# Reviewing a minibinder for a glycosyltransferase 2-like protein

The target is a glycosyltransferase 2-like domain-containing protein from a marine sediment metagenome.

Target sequence: MVYGILKLIDKSNKEIGKWDPGQIGYRELQKRNPIANPATMFRMDTVRQIGGYDEEIEHGEDYYLNLAISKRNPILYAPFIVAHYRHHSGMDSIGRDYTKWDKMIREKVLSL

Starting minibinder, 76 residues: GKKKEKLYGYVNVPSEELKKLTIEGFKLALELVKKGEIDEEIKKKINDYTDERDEVIKKSNAPDKSEKYEVEVEFD

This is the structural model for those sequences.
Amino acid sequence: MVYGILKLIDKSNKEIGKWDPGQIGYRELQKRNPIANPATMFRMDTVRQIGGYDEEIEHGEDYYLNLAISKRNPILYAPFIVAHYRHHSGMDSIGRDYTKWDKMIREKVLSL
Amino acid sequence: GKKKEKLYGYVNVPSEELKKLTIEGFKLALELVKKGEIDEEIKKKINDYTDERDEVIKKSNAPDKSEKYEVEVEFD
């Protein structure tokens, strides 16, 4: 898998920041998912090898793939912007609590 | 023969043009990994890619749409 930097823009397409996780691996991913899904790409063979989608995962599917792949495979950092995220007023999905899903995902990957 | 790989990803973009640019960015990232370093050739490609992506974003007026994608890419 490869991941890169996410450009943050406002509704007028002006740059307001960057989301840059830097070089990370399995150890960091066990604690949190700093990798932005739009800035991530996977080899399909690797996705199939870890069993593809788990239909029981309703939230955090990207975190599952990142964590499961990083457990036994290198994850590769591209030090440039590959995607953008447009920030809109009232978009506070950051405030949603996915803690139960994150815990379940970590437990599933531990058993792999 | 040429090697082909099937890639899987996710985009949240306002156009097919930006989707294609996102895929091109990942192809460039794989080229970087294969070289194992950022030399002057790769630096130029990254800068040119970044400039092109910035121009396309500036012209973008449609809302972002999320989609999962699969794409086949060729390597020499």

The binder's first strand pairs with the backbone of target F42 and M44, beside target M41 and R43. Its first helix covers a largely nonpolar patch that includes target V2, M41, L76, F80 and V82. Its second helix and the following loop reach a polar edge formed by target K7, N13, H84 and R86.

Every structure and binding outcome here comes from computation, not experiment. A script chooses the substitutions, and each design is built on and compared with the template, the best design so far. The starting minibinder is the first template.

## Design 1

E5→D with G25→M gives a large predicted loss. On the first strand, D5 keeps the salt bridge to target R43 and adds one to R48, but also approaches the negative target D45. In the first helix, M25 rests on target V82, while nearby contacts with target P79 and F80 rearrange. Either charge repulsion or the added bulk could be responsible.

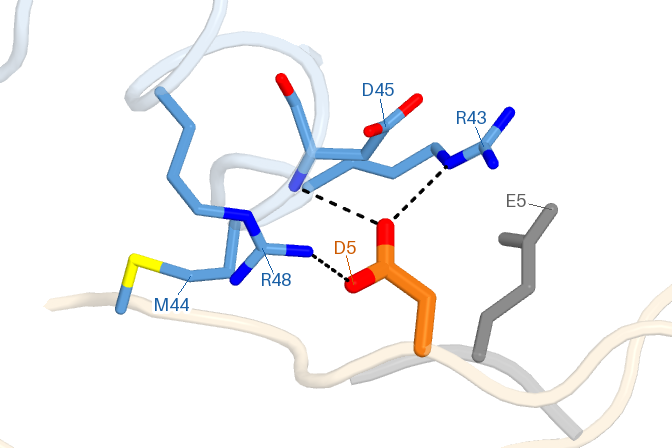
E5→D near target R43, M44, D45 and R48, with the old side chain gray, the new one orange and target residues blue. Throughout, dashed lines are the polar contacts of just the one model drawn; the text goes by what most predictions agree on, which may be fewer bonds.

## Design 2

With L30→V, V33→M and I57→L, the modelled interface deteriorates. The shorter V30 gives up leucine's packing against target V2 and M41. M33 still meets target L76, and L57 adds contacts with target I9 and H84. Lost nonpolar coverage at position 30 is a plausible cause, though it is not tested alone.

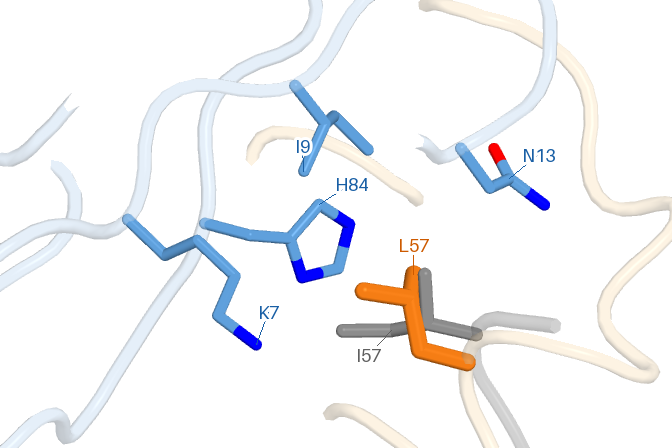
I57→L beside target K7, I9, N13 and H84.

## Design 3

The pair T22→W and R53→L is strongly disfavored by the calculation. W22 reaches from the first helix to target M41, which binder L30 no longer contacts. In the second helix, L53 lies against target I81, V82 and H84 but cannot reproduce arginine's hydrogen bonds to the latter two. The new packing apparently fails to repay what is lost.

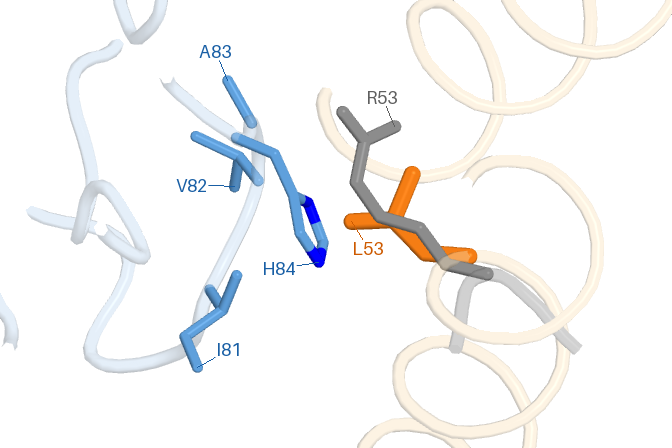
R53→L alongside target I81, V82, A83 and H84.

## Design 4

Combining D54→Q and K68→R is predicted to be harmful. Neutral Q54 turns the second helix's salt bridge with target K7 into a hydrogen bond. On the second strand, R68 loses lysine's contact with target Y53. Either change could account for the result.

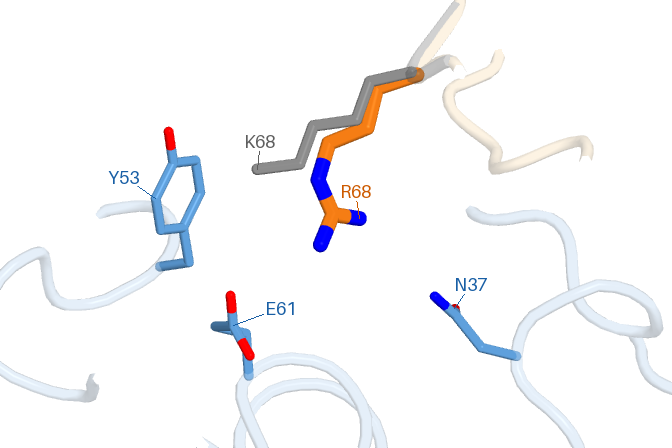
K68→R with target N37, Y53 and E61.

## Design 5

L7→R and I46→L together bring a large predicted loss. R7 retains leucine's contacts with target M41 and R43, but places a positive charge beside that target arginine. L46 touches target F80 as isoleucine does, so repulsion on the first strand seems the likelier explanation.

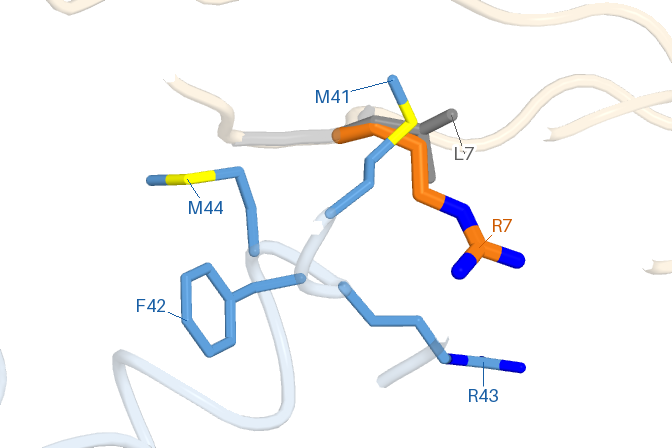
L7→R next to target M41, F42, R43 and M44.

## Design 6

The calculation, given L7→Q and E70→K, disfavors the pair. Polar Q7 stays against target R43 but leaves M41, and K70 on the second strand loses glutamate's contact with target M44. The binder also shifts its pose. Disturbed packing around these methionines may explain the decline.

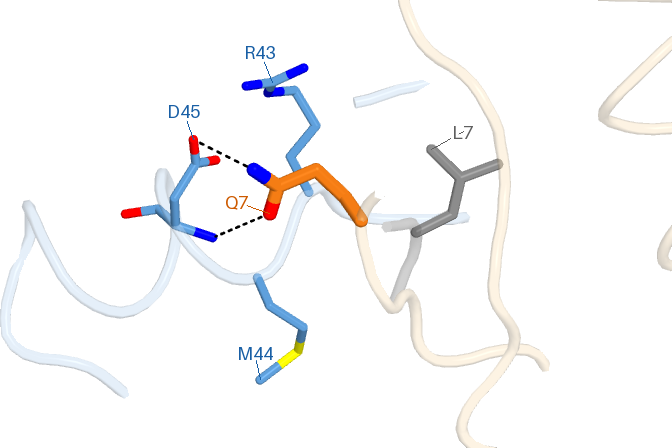
L7→Q near target R43, M44 and D45, with the old binder overlaid on the new pose.

## Design 7

After L7→F and G9→D, the modelled interface deteriorates sharply. F7 keeps target M41 and exchanges R43 for F42. Where G9 only grazes target T40, D9 presses a carboxylate against the nonpolar target M41. That mismatch may be costly, so the result does not rule out an aromatic ring at position 7.

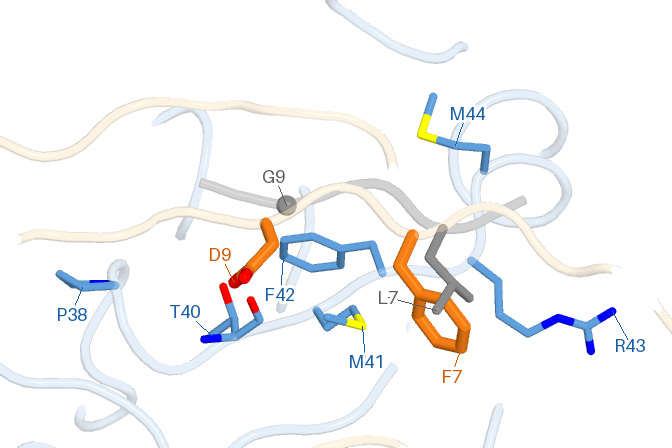
L7→F and G9→D along target T40, M41, F42 and R43.

## Design 8

F26→S, K58→S and K68→N are predicted to be very harmful together. From the first helix, F26 nestles among target V2, A39, T40, M41 and V82, of which the small serine reaches only M41. Position 58 remains peripheral, and N68 loses contact with target Y53. Vacating the phenylalanine's pocket is probably the main cost.

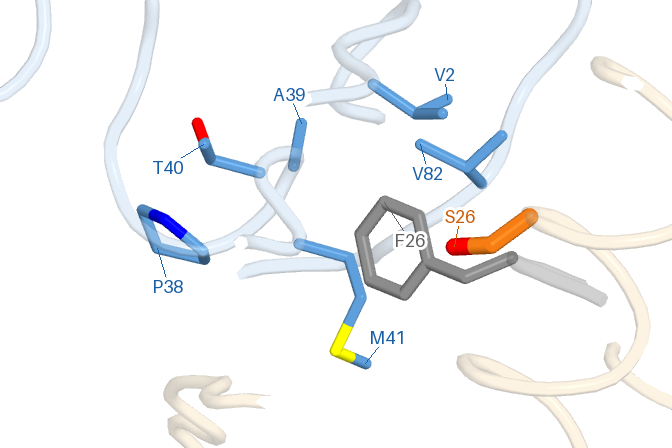
F26→S among target V2, A39, T40, M41 and V82.

## Design 9

K6→Y, F26→H and V33→L produce a large predicted loss. Y6 preserves the backbone pairing with target M44, and L33 still meets target L76. H26 keeps all of phenylalanine's neighbors and adds a hydrogen bond to the backbone of target A39. These contacts do not explain the loss, although burying a polar ring in a mostly nonpolar pocket might.

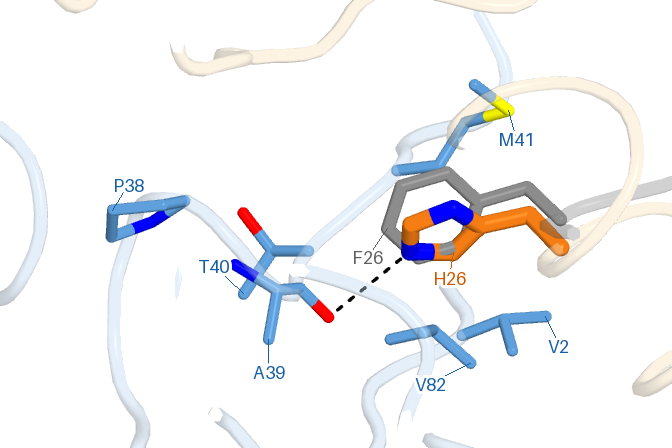
F26→H surrounded by target V2, A39, T40, M41 and V82.

## Design 10

The set Y10→H, Y49→V and R53→L is disfavored by the calculation. On the first strand, H10 hydrogen-bonds to target N37 but leaves P38. V49 no longer reaches target F80, and L53 forfeits the hydrogen bonds to target V82 and H84. As in design 3, the second helix may be less well anchored.

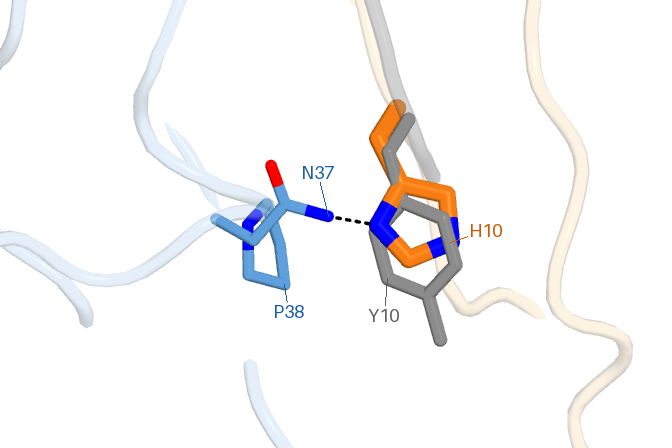
Y10→H beside target N37 and P38.

## Design 11

Y10→F with L30→K results in a predicted loss. F10 contacts target N37 and P38 just as tyrosine does, whereas charged K30 abandons target V2 and M41. Together with design 2, this suggests that position 30 needs leucine's reach and nonpolar character.

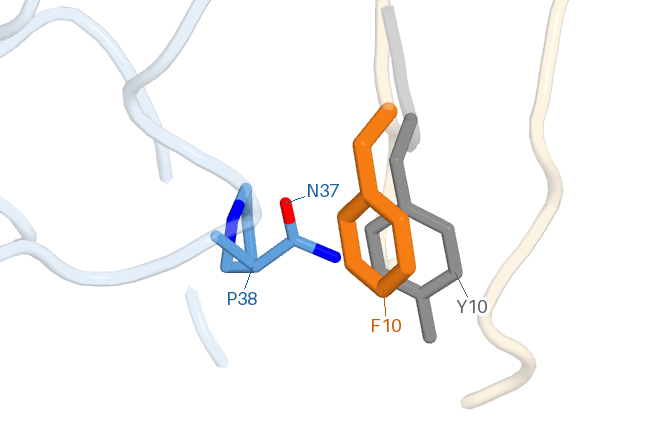
Y10→F facing target N37 and P38.

## Design 12

With Y8→E and Y49→L, the modelled interface deteriorates markedly. E8 keeps the backbone hydrogen bond to target F42, but loses tyrosine's packing on that ring and its hydrogen bond to target Y53. L49 falls away from target F80, as do binder L28 and A29. Strand pairing alone seems insufficient, though either lost ring could matter.

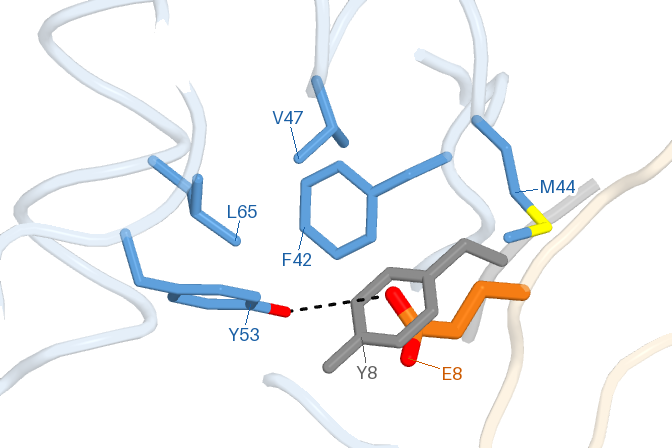
Y8→E with target F42, M44, V47, Y53 and L65.

## Design 13

L7→Y and S66→T give a predicted gain, and this design becomes the template. Y7 retains leucine's contacts with target M41 and R43 and adds F42, presumably because its broad, uncharged ring can span them. Position 66 has no lasting target contact before or after.

Farther along the first strand, Y10 loosens from target N37 and P38, while binder N12 engages target Y85 and R86. Y7 is the likelier source of the gain, but its effect is not isolated.

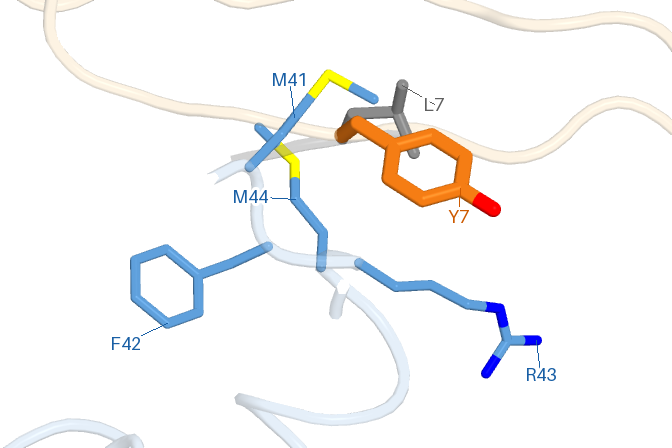
L7→Y against target M41, F42, R43 and M44.

## Design 14

When P14→N, G25→S and A62→K are added, the modelled interface improves, and all three enter the template. N14, in a loop, now brushes target R86, while K62 keeps the backbone hydrogen bond that alanine makes to the same residue. S25 only skims target V82.

These contacts explain little. The gain may come from a resettled first helix, where L18, T22 and L30 now meet target H84, A83 and V2, respectively.

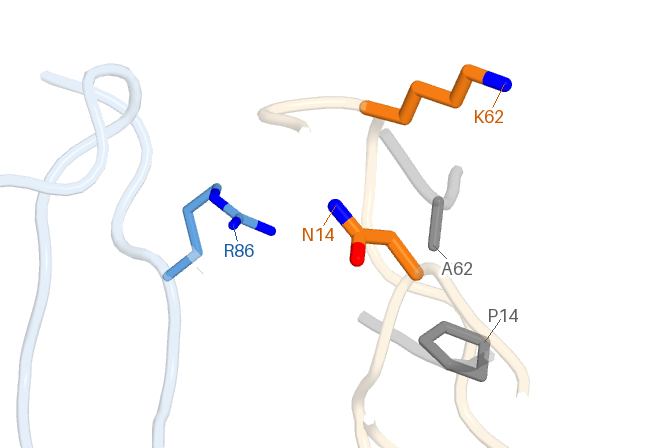
A62→K and P14→N near target R86, with the old binder overlaid on the new pose.

## Design 15

K6→Y, D54→Q and D64→L are jointly predicted to be harmful. Y6 preserves lysine's contacts with target M44. Q54 trades the salt bridge to target K7 for hydrogen bonds to target N13 and H84, and L64, in the loop, loses the salt bridge to target R86. Removing acidic partners from this basic edge is the probable cost.

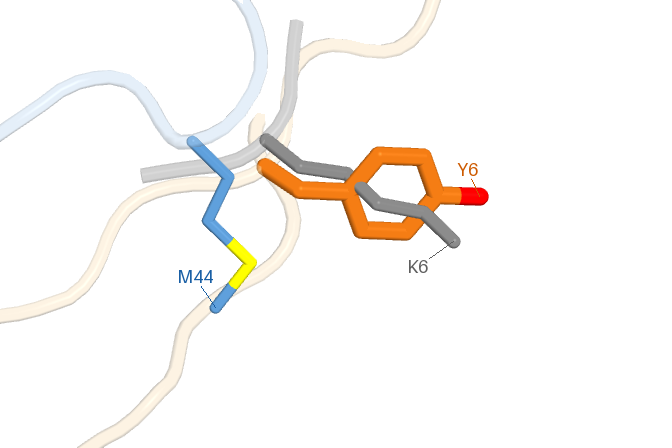
K6→Y beside target M44.

## Design 16

E5→L, Y10→W and F26→L are predicted to be harmless but bring no clear gain, so the template stays. L5 touches target R43 without the salt bridge, and W10 finds new packing on target F42 and L65. L26 holds phenylalanine's pocket contacts except for target V2. Leucine appears tolerable there, although gains and losses among the three may cancel.

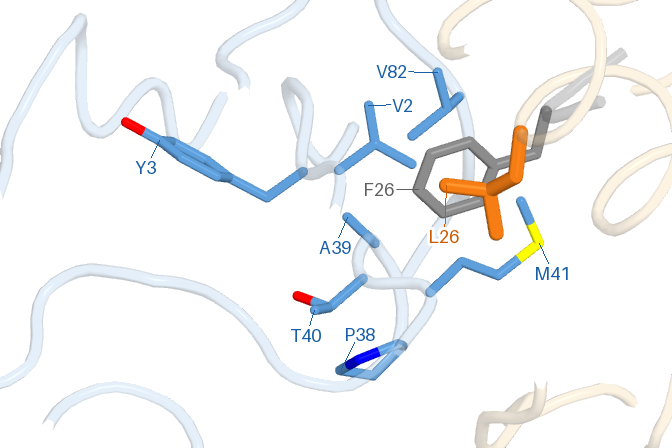
F26→L among target V2, A39, T40, M41 and V82.

## Design 17

S25→G with D64→R is disfavored by the calculation. R64 replaces the salt bridge to target R86 with a like charge, which probably repels it. G25 makes only glancing contact, but binder L18 and T22 lose target H84 and A83. Both the charge reversal and the altered helix contacts could contribute.

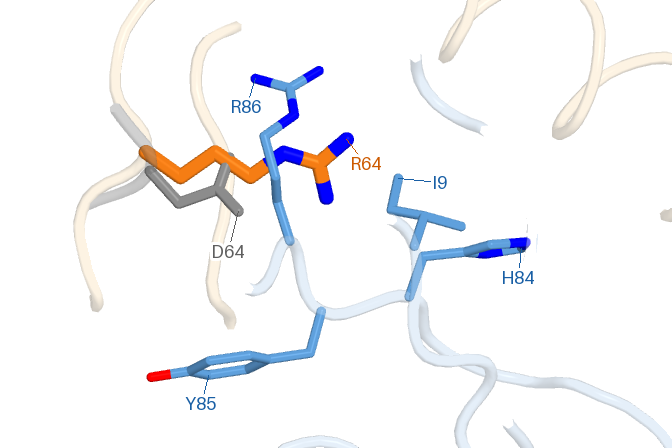
D64→R near target I9, H84, Y85 and R86.

## The resulting binder

Design 14 is the best overall, with a large predicted gain over the start. It carries L7→Y, P14→N, G25→S, A62→K and S66→T.

Final sequence: GKKKEKYYGYVNVNSEELKKLTIESFKLALELVKKGEIDEEIKKKINDYTDERDEVIKKSNKPDKTEKYEVEVEFD

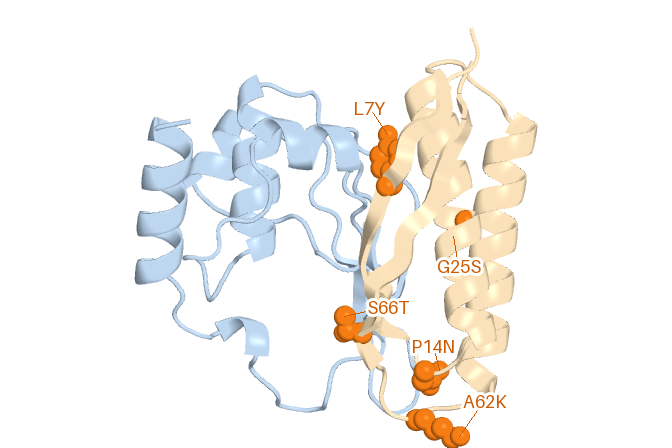
The final complex, with the target pale blue, the binder pale orange and side chains that differ from the start as orange spheres.

## What this target wants

Every design changes several residues, so preferences at single positions are inferences. The predictions favor a first strand that pairs with target F42 and M44 through the backbone of binder residues 8 and 6. Tyrosines at 7 and 8 cover the target's M41 to M44 stretch. Designs with arginine or glutamine at 7, or an acid at 8 or 9, fare worse.

On the first helix, the predictions favor sizeable nonpolar side chains: phenylalanine, or perhaps leucine, at 26, and leucine at 30 against target V2 and M41. Serine or histidine at 26 and valine or lysine at 30 accompany losses. Position 25 seems best kept small.

At the polar edge, the predictions favor binder R53 for hydrogen bonding to the target backbone, with D54 and D64 opposite target K7 and R86. They argue against removing these acids, bringing like charges together, or placing polar groups in the nonpolar center.